A nanobody for ribonuclease P protein component 4

The target, ribonuclease P protein component 4 from Cuniculiplasma: MKPNKNETRNVALKRIDYLYNLMNSESVVPKSEIVKQIEKLSVRFDITLSKNIKRSYCKNCKYPYEHNYRLRIKKGKVLVTCLNCNNIRRFDISH

The starting nanobody: DVQLVESGGGLVQPGGSLRLSCAASESIAGIFLLAWYRQGPGEQRELVAVISTSGTANYADSVKGRFTISRDNAKNMVYLLMSNLRPEDTAVYYCNRIVDAPWGQGTQVTVSS

Here is the predicted structure of the unmutated complex.
Amino acid sequence: MKPNKNETRNVALKRIDYLYNLMNSESVVPKSEIVKQIEKLSVRFDITLSKNIKRSYCKNCKYPYEHNYRLRIKKGKVLVTCLNCNNIRRFDISH
Amino acid sequence: DVQLVESGGGLVQPGGSLRLSCAASESIAGIFLLAWYRQGPGEQRELVAVISTSGTANYADSVKGRFTISRDNAKNMVYLLMSNLRPEDTAVYYCNRIVDAPWGQGTQVTVSS
Repeated sequence: MKPNKNETRNVALKRIDYLYNLMNSESVVPKSEIVKQIEKLSVRFDITLSKNIKRSYCKNCKYPYEHNYRLRIKKGKVLVTCLNCNNIRRFDISH
Repeated sequence: DVQLVESGGGLVQPGGSLRLSCAASESIAGIFLLAWYRQGPGEQRELVAVISTSGTANYADSVKGRFTISRDNAKNMVYLLMSNLRPEDTAVYYCNRIVDAPWGQGTQVTVSS
């Protein structure tokens, strides 16, 4: 008996959820390594990451925001500055 | 998708206080940014306050010092404590994550003068 593609993809989805929860909790694993594993699973199994996951880390340096960012409201937009690499990400607010 | 239901609005006198609540249908522990918005009569919806997973918050200039956003991940709740309310705070208030989530019904806050 061999696992079908949907079964292995479902296992990958559960592992992504596990890793995401680990990223948001106390962990002995470096957080950047957790992000890299999430991205590898996403690519390997053709899984679109949720907006929650994609927005929890800096896309420039792949480091989780955690406490290492500055948060501002300017002209109705939320600006997040990554303090690890100084990249600024704007979150546009739809009307 | 997470659904967010606003409550706690009402009629209040100028200078009064209200606490708005936002109940989530799923865990909010992993939602990086949660926010309160408001829309006054004939106005566009505007961002009022934002809070991150770490509890870092920021506010629109019009409400700084009067409003406090908070989140309780254990209860899946977001709150907006509004103090020293003014007639211009009259609006329907909405809670949402920052991008592309469906809007709820909102909760009406009316500051009578």

The site centres on target strands bearing Tyr69, Leu71, Ile73, Val78, Val80 and Phe91. Loops carrying His67 and Ile93 flank them, and a helix presents Lys51, Asn52 and Arg55. Numbering is sequential along each chain, with no antibody scheme applied.

Nothing here has been made or tested; all structures and binding effects are predictions. Each mutant is built from and compared with the reference, the best design so far.

1. What happens if we change the binder's serine 54 to aspartate in CDR2 and asparagine 96 to arginine in CDR3? Prediction: the mutant outperforms the starting design in silico and becomes the reference. Ser54 hydrogen-bonds to the target's Tyr69; Asp54 keeps that bond and adds one to His67, plausibly because a carboxylate offers more accepting oxygens. Arg96 only grazes the target's Ile93, though its contribution cannot be separated out.

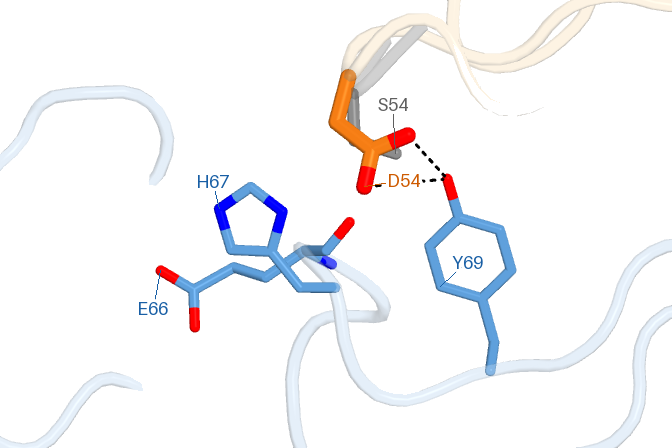
Serine 54 to aspartate near target Glu66, His67 and Tyr69, with the old side chain gray, the new one orange and target residues blue. Throughout, dashed lines are the polar contacts of just the one model drawn; the text follows the consensus of the predictions, so the two can differ.

2. What about aspartate 54 to histidine with asparagine 58 to valine, both in CDR2? Prediction: the mutant performs on a par with the reference, which stays. His54 still bonds to the target's Tyr69 but exchanges His67 for the Glu66 backbone. Val58 gives up a hydrogen bond to the target's Leu71 backbone and rests against Leu71, Arg72 and Ile73. Gains and losses may cancel.

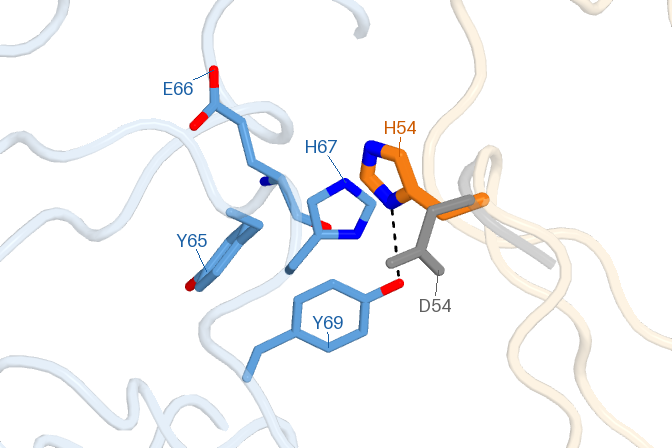
Aspartate 54 to histidine near target Glu66, His67 and Tyr69.

3. Suppose CDR2 takes valine 50 to leucine and aspartate 54 to glutamate? Prediction: this pair underperforms in silico. Leu50 meets the same target residues as valine, Leu71, Ile73 and Val78, and Glu54 retains the bonds to His67 and Tyr69. The contacts do not explain the loss.

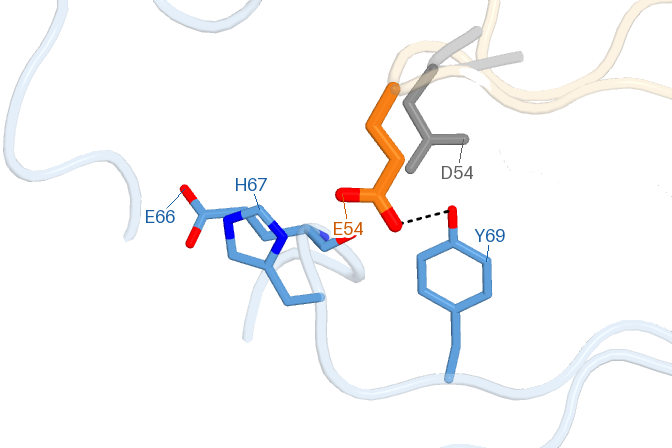
Aspartate 54 to glutamate near target Glu66, His67 and Tyr69.

4. How do leucine 33 to lysine in CDR1 and alanine 57 to aspartate in CDR2 fare? Prediction: they underperform by a wide margin, and the complex cannot be modelled reliably. Leu33 normally lies against the target's Leu71 and Phe91, while Ala57 just brushes Leu71. Bringing charges to this oily surface is probably costly.

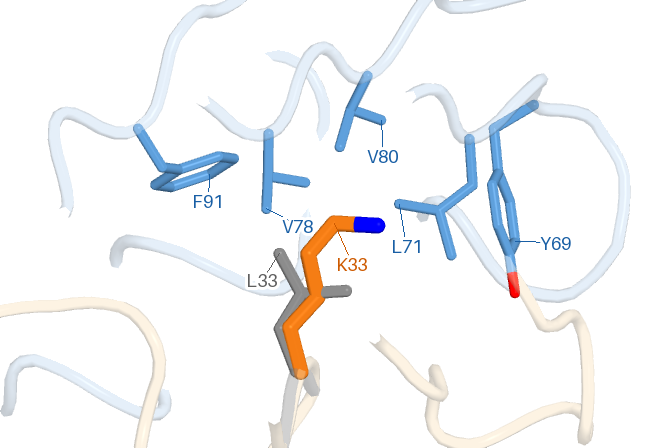
Leucine 33 to lysine, overlaid on the reference pose near target Leu71, Val78 and Phe91.

5. And tyrosine 59 to asparagine in CDR2, with arginine 96 to tyrosine in CDR3? Prediction: performance is about level, so the reference stands. Either residue at 59 hardly reaches the target's Ile73. Tyr96 settles against the target's Ile93, but the binder's Leu33 loses Leu71, perhaps offsetting that gain.

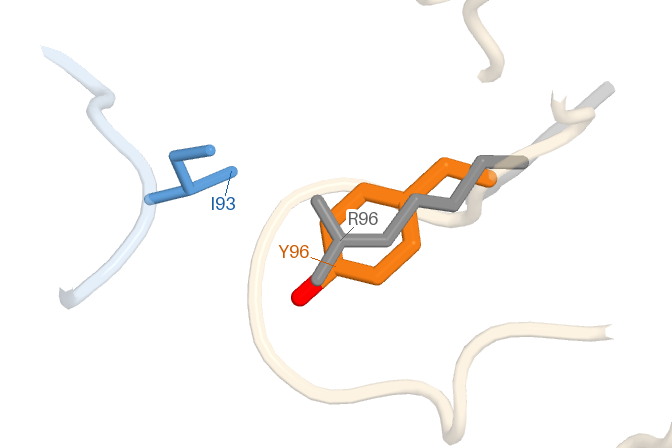
Arginine 96 to tyrosine beside target Ile93.

6. What follows from isoleucine 31 to leucine in CDR1, plus isoleucine 98 to threonine and aspartate 100 to leucine in CDR3? Prediction: the mutant underperforms badly, with no dependable binding geometry. In the reference, Ile31 is peripheral, Ile98 touches the target's Val78 and Phe91, and Asp100 forms salt bridges with Lys51 and Arg55. Leucine cannot pair with those charges, which may account for part of the drop.

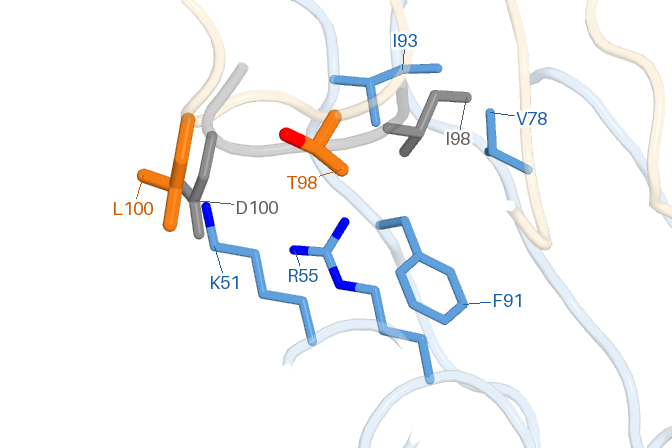
Isoleucine 98 to threonine and aspartate 100 to leucine near target Lys51, Arg55, Val78 and Phe91.

7. Within CDR1, what do isoleucine 31 to aspartate and leucine 33 to phenylalanine do? Prediction: they underperform heavily in silico. Position 31 still only skims the target's Asn52, while Phe33 keeps Leu71 and Phe91 and adds Val78 and Val80. Broader contact evidently need not mean better fit, and the cause remains unclear.

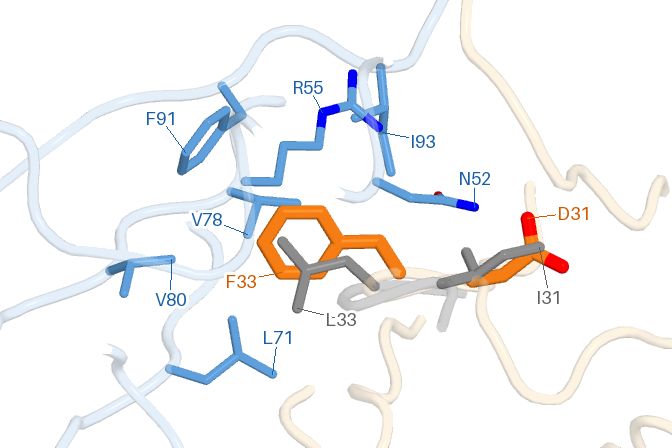
Leucine 33 to phenylalanine and isoleucine 31 to aspartate near target Asn52, Leu71, Val78 and Phe91.

8. What if we combine isoleucine 31 to leucine and phenylalanine 32 to tyrosine in CDR1 with threonine 56 to valine in CDR2? Prediction: the mutant falls far below the reference. Phe32 nestles among the target's Tyr65, Tyr69 and Val80, whereas Tyr32 lies against Arg55 instead, suggesting that this pocket has no place for a hydroxyl. Leu31 makes no lasting contact, and Val56 preserves threonine's packing on Tyr69 and Leu71.

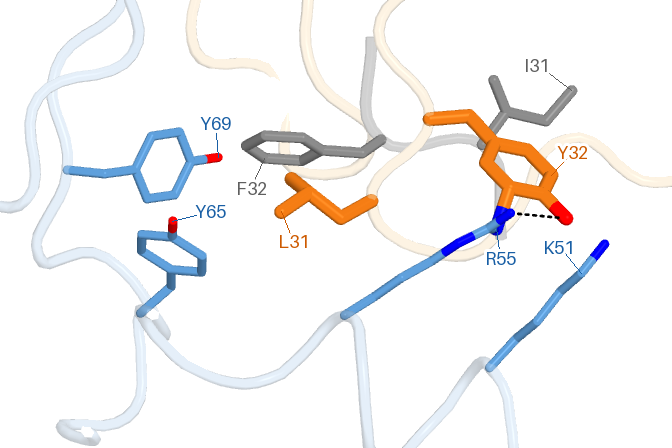
Phenylalanine 32 to tyrosine and isoleucine 31 to leucine near target Arg55, Tyr65 and Tyr69, with the reference overlaid on the mutant's pose.

9. Where do valine 50 to leucine and threonine 56 to tyrosine take CDR2? Prediction: the result underperforms the reference. Both positions lose the target's Leu71, and the binder's Asp54 no longer bonds to His67. The larger side chains may seat the loop less well against the strand.

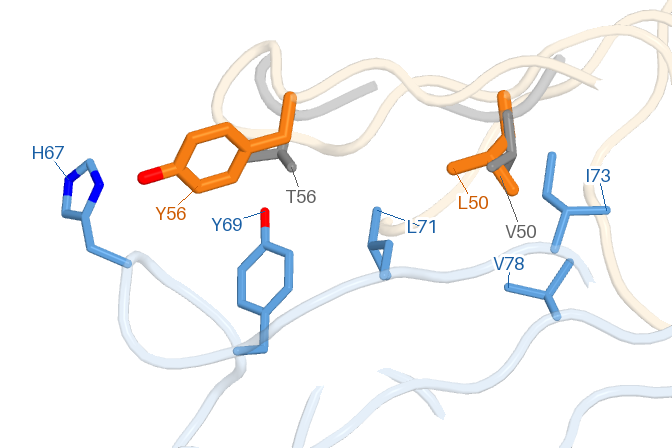
Valine 50 to leucine and threonine 56 to tyrosine near target Tyr69, Leu71 and Ile73.

10. What comes of threonine 56 to isoleucine in CDR2, with isoleucine 98 to serine and valine 99 to proline in CDR3? Prediction: this mutant greatly outperforms the reference in silico and replaces it. Ile56 covers the target's Tyr69 and Leu71 with a fully nonpolar side chain. Ser98 gives up Val78 and Phe91, while Pro99 presses on Asp92 and Ile93, which valine only grazed. The binder's Phe32 now reaches Phe91, and its Leu33 and Ala35 reach Ile93. A smaller residue beside a rigid proline may let the surfaces close, but the credit belongs to the set.

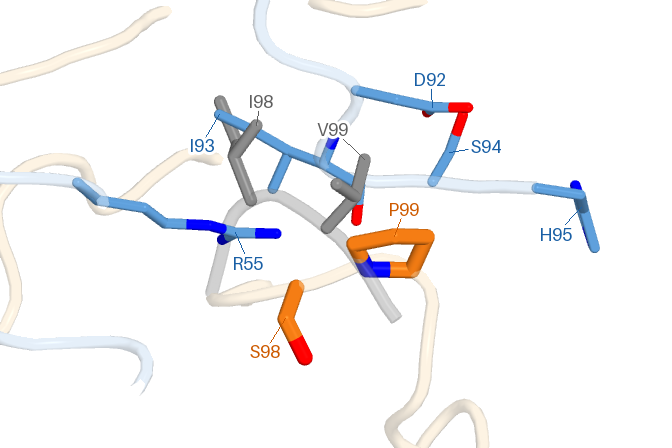
Valine 99 to proline and isoleucine 98 to serine near target Arg55, Asp92 and Ile93, with the earlier binder overlaid on the mutant's pose.

11. How does CDR1 respond to phenylalanine 32 to tyrosine and leucine 33 to serine? Prediction: the mutant underperforms severely and finds no convincing placement. In the reference, these neighbours cover much of the target's hydrophobic patch, with Leu33 spanning Leu71, Val78, Phe91 and Ile93. Adding hydroxyls while shrinking position 33 probably undermines that core.

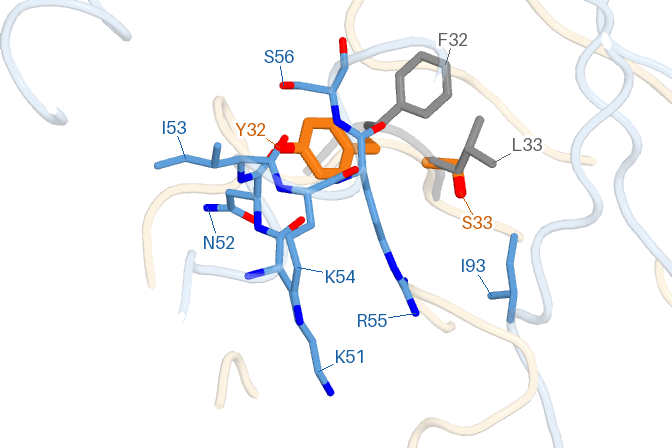
Phenylalanine 32 to tyrosine and leucine 33 to serine, overlaid on the reference pose near target Asn52, Arg55 and Ile93.

12. What about valine 50 to proline and serine 52 to phenylalanine in CDR2, with arginine 97 to lysine in CDR3? Prediction: the trio underperforms by a long way, leaving the docking uncertain. Val50 ordinarily touches the target's Ile73 and Val78, Ser52 bonds to Tyr69, and Arg97 is marginal. Proline could distort the binder's strand, and phenylalanine cannot replace serine's hydrogen bond.

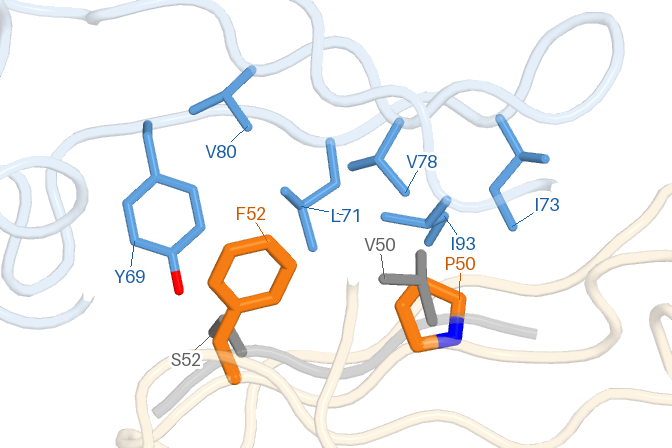
Serine 52 to phenylalanine and valine 50 to proline near target Tyr69, Ile73 and Val78.

13. Suppose we try leucine 33 to tryptophan in CDR1 and arginine 96 to leucine in CDR3? Prediction: the mutant underperforms sharply in silico. Trp33 keeps the target's Val78, Phe91 and Ile93 but loses Leu71, and Leu96 lacks the hydrogen bond that Arg96 now makes to the Ile93 backbone. The binder's Phe32 and Ala35 also lose contacts, as though the bulky ring props the interface open.

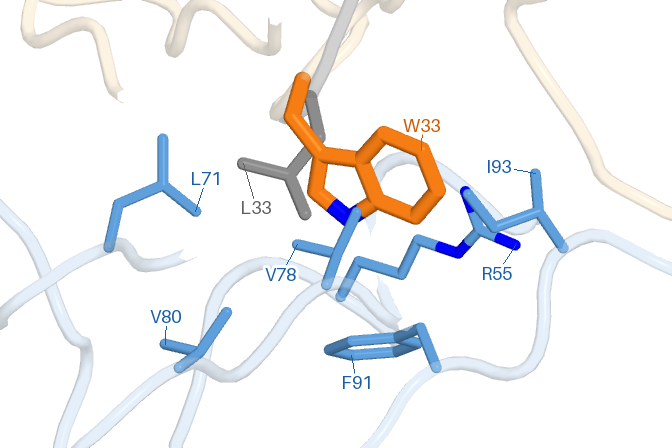
Leucine 33 to tryptophan near target Leu71, Val78, Phe91 and Ile93.

14. How do isoleucine 56 to leucine and asparagine 58 to lysine in CDR2 fare with aspartate 100 to tyrosine in CDR3? Prediction: together they underperform by a large margin. Leu56 loses the target's Tyr69, Lys58 trades the Leu71 backbone bond for packing on Leu71 and Ile73, and Tyr100 leans on Lys51 without a salt bridge. Any of these losses could contribute.

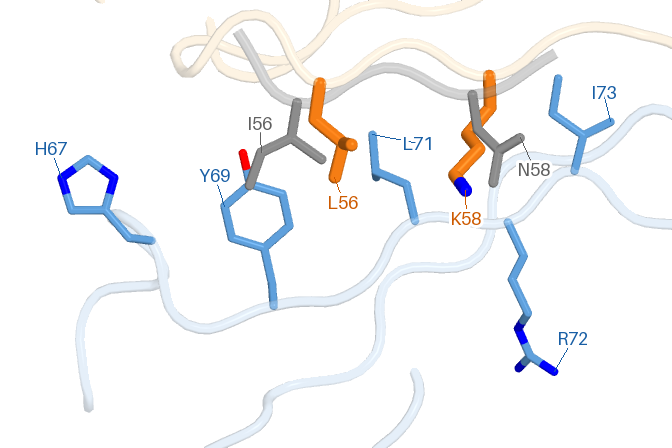
Asparagine 58 to lysine and isoleucine 56 to leucine near target Tyr69, Leu71 and Ile73.

15. And leucine 33 to arginine, serine 52 to asparagine and arginine 97 to lysine, one in each CDR? Prediction: the mutant drastically underperforms, and no trustworthy complex emerges. Arginine would put a charge against the target's Leu71 and Phe91, much as lysine would in mutant 4. Asparagine may also fit poorly where serine bonds to Tyr69.

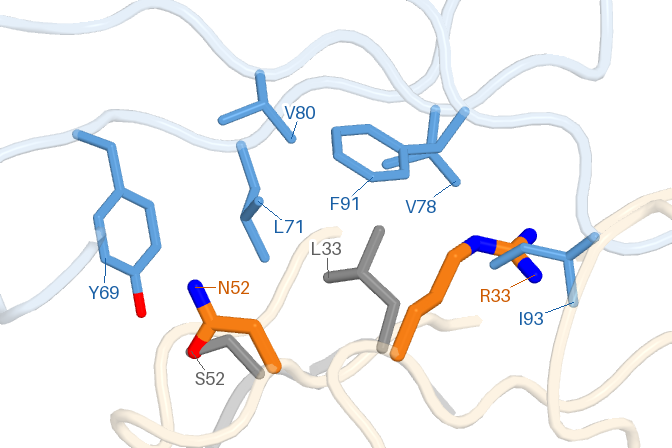
Leucine 33 to arginine and serine 52 to asparagine, overlaid on the reference pose near target Tyr69, Leu71 and Phe91.

16. What results from glycine 30 to leucine in CDR1 and arginine 96 to lysine in CDR3? Prediction: the pair underperforms in silico. Where glycine only brushes the target's Asn52, Leu30 packs against Tyr20 and Asn24 and makes backbone hydrogen bonds with Tyr20 and Asn52. However, the binder's Phe32 loses Val80 and Phe91, and Lys96 touches Ile93 and Ser94 without arginine's bond. Gains at the rim seem to come at the centre's expense.

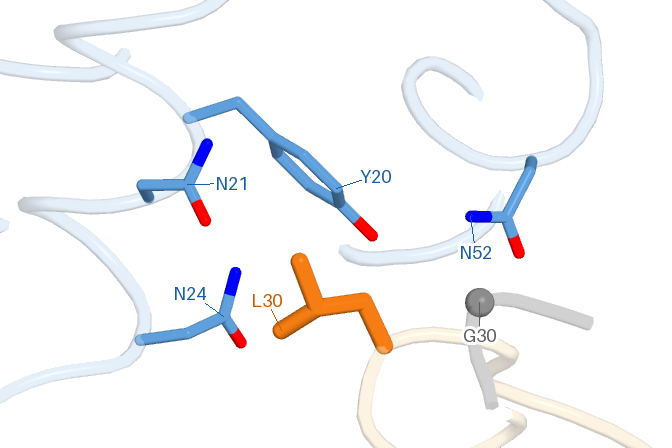
Glycine 30 to leucine near target Tyr20, Asn24 and Asn52.

17. What if aspartate 54 to serine, arginine 96 to asparagine and proline 99 to valine restore those starting residues? Prediction: the mutant underperforms the reference. Ser54 bonds to the target's Glu66 backbone and Tyr69 but lets go of His67. Val99 still covers Asp92 and Ile93, yet Asn96 makes no persistent contact and the binder's Leu33 and Ala35 lose Ile93. A looser hold on both flanking loops is a plausible cause.

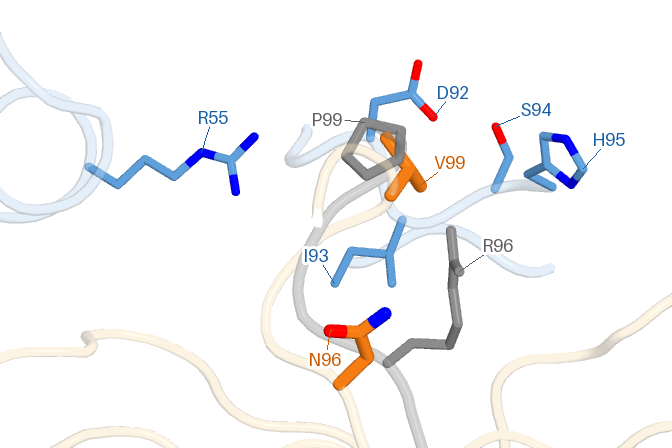
Proline 99 to valine and arginine 96 to asparagine near target Asp92, Ile93 and Ser94.

18. What do leucine 33 to aspartate in CDR1 and serine 98 to arginine in CDR3 bring? Prediction: they underperform steeply, with the binder's position left unresolved. Aspartate would bury a negative charge among the target's Leu71, Val78 and Phe91. Arginine, replacing a serine that skims the target's Arg55, may add crowding and repulsion.

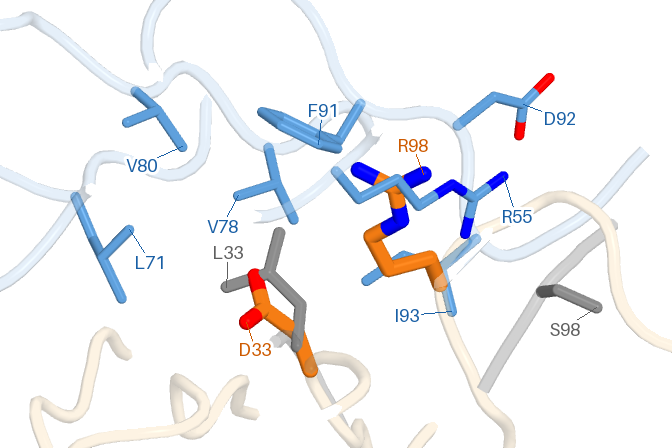
Leucine 33 to aspartate and serine 98 to arginine, overlaid on the reference pose near target Arg55, Leu71 and Phe91.

19. How do aspartate 54 to threonine and tyrosine 59 to lysine in CDR2 combine with arginine 96 to glycine in CDR3? Prediction: the combination underperforms in silico. Thr54 keeps the bond to the target's Tyr69 but swaps the His67 backbone bond for one to Glu66. Position 59 stays peripheral, and Gly96 surrenders the Ile93 backbone bond, a possible source of the decline.

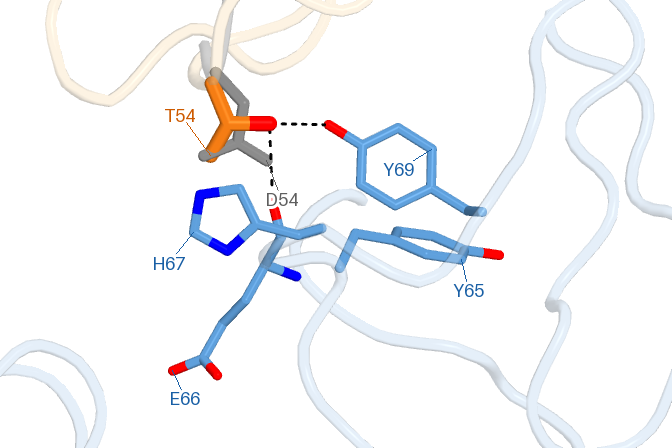
Aspartate 54 to threonine near target Glu66, His67 and Tyr69.

The best design is mutant 10, which carries Asp54, Ile56, Arg96, Ser98 and Pro99 and far outperforms the start in silico, with a confidently modelled interface: DVQLVESGGGLVQPGGSLRLSCAASESIAGIFLLAWYRQGPGEQRELVAVISTDGIANYADSVKGRFTISRDNAKNMVYLLMSNLRPEDTAVYYCRRSPDAPWGQGTQVTVSS

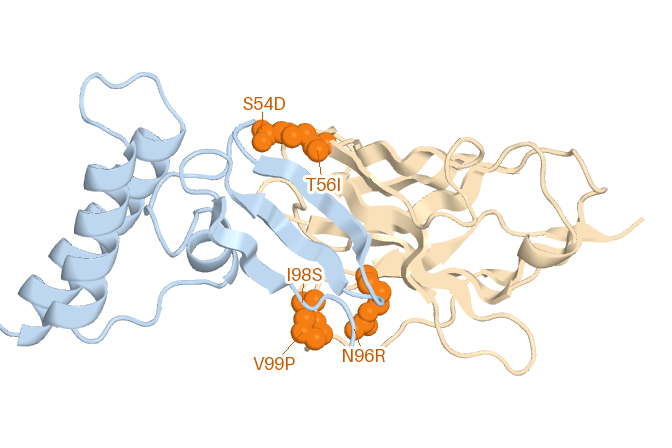
The final complex, with the target pale blue, the binder pale orange and side chains that differ from the start as orange spheres.

What does this target want? The predictions favor a close hydrophobic fit, with the binder's Phe32 among the target's Tyr65, Tyr69, Val80 and Phe91, and Leu33 across Leu71, Val78, Phe91 and Ile93. Compact Val50 and branched Ile56 extend that cover, while small Ser98 and rigid Pro99 accompany closer packing around Ile93.

Around this core, they favor polar partners: the binder's Ser52 and Asp54 for Tyr69, Asp54 also for His67, Asn58 and Arg96 for the Leu71 and Ile93 backbones, and acidic Asp100 for Lys51. Positions 54, 58 and 96 show some latitude in particular combinations.

Because substitutions always come in groups, individual blame is uncertain. Still, the predictions argue against charged, small polar or aromatic residues at 33, tyrosine at 32, leucine or proline at 50, and losing the acid at 100. They also argue against new contacts at the rim that loosen the core.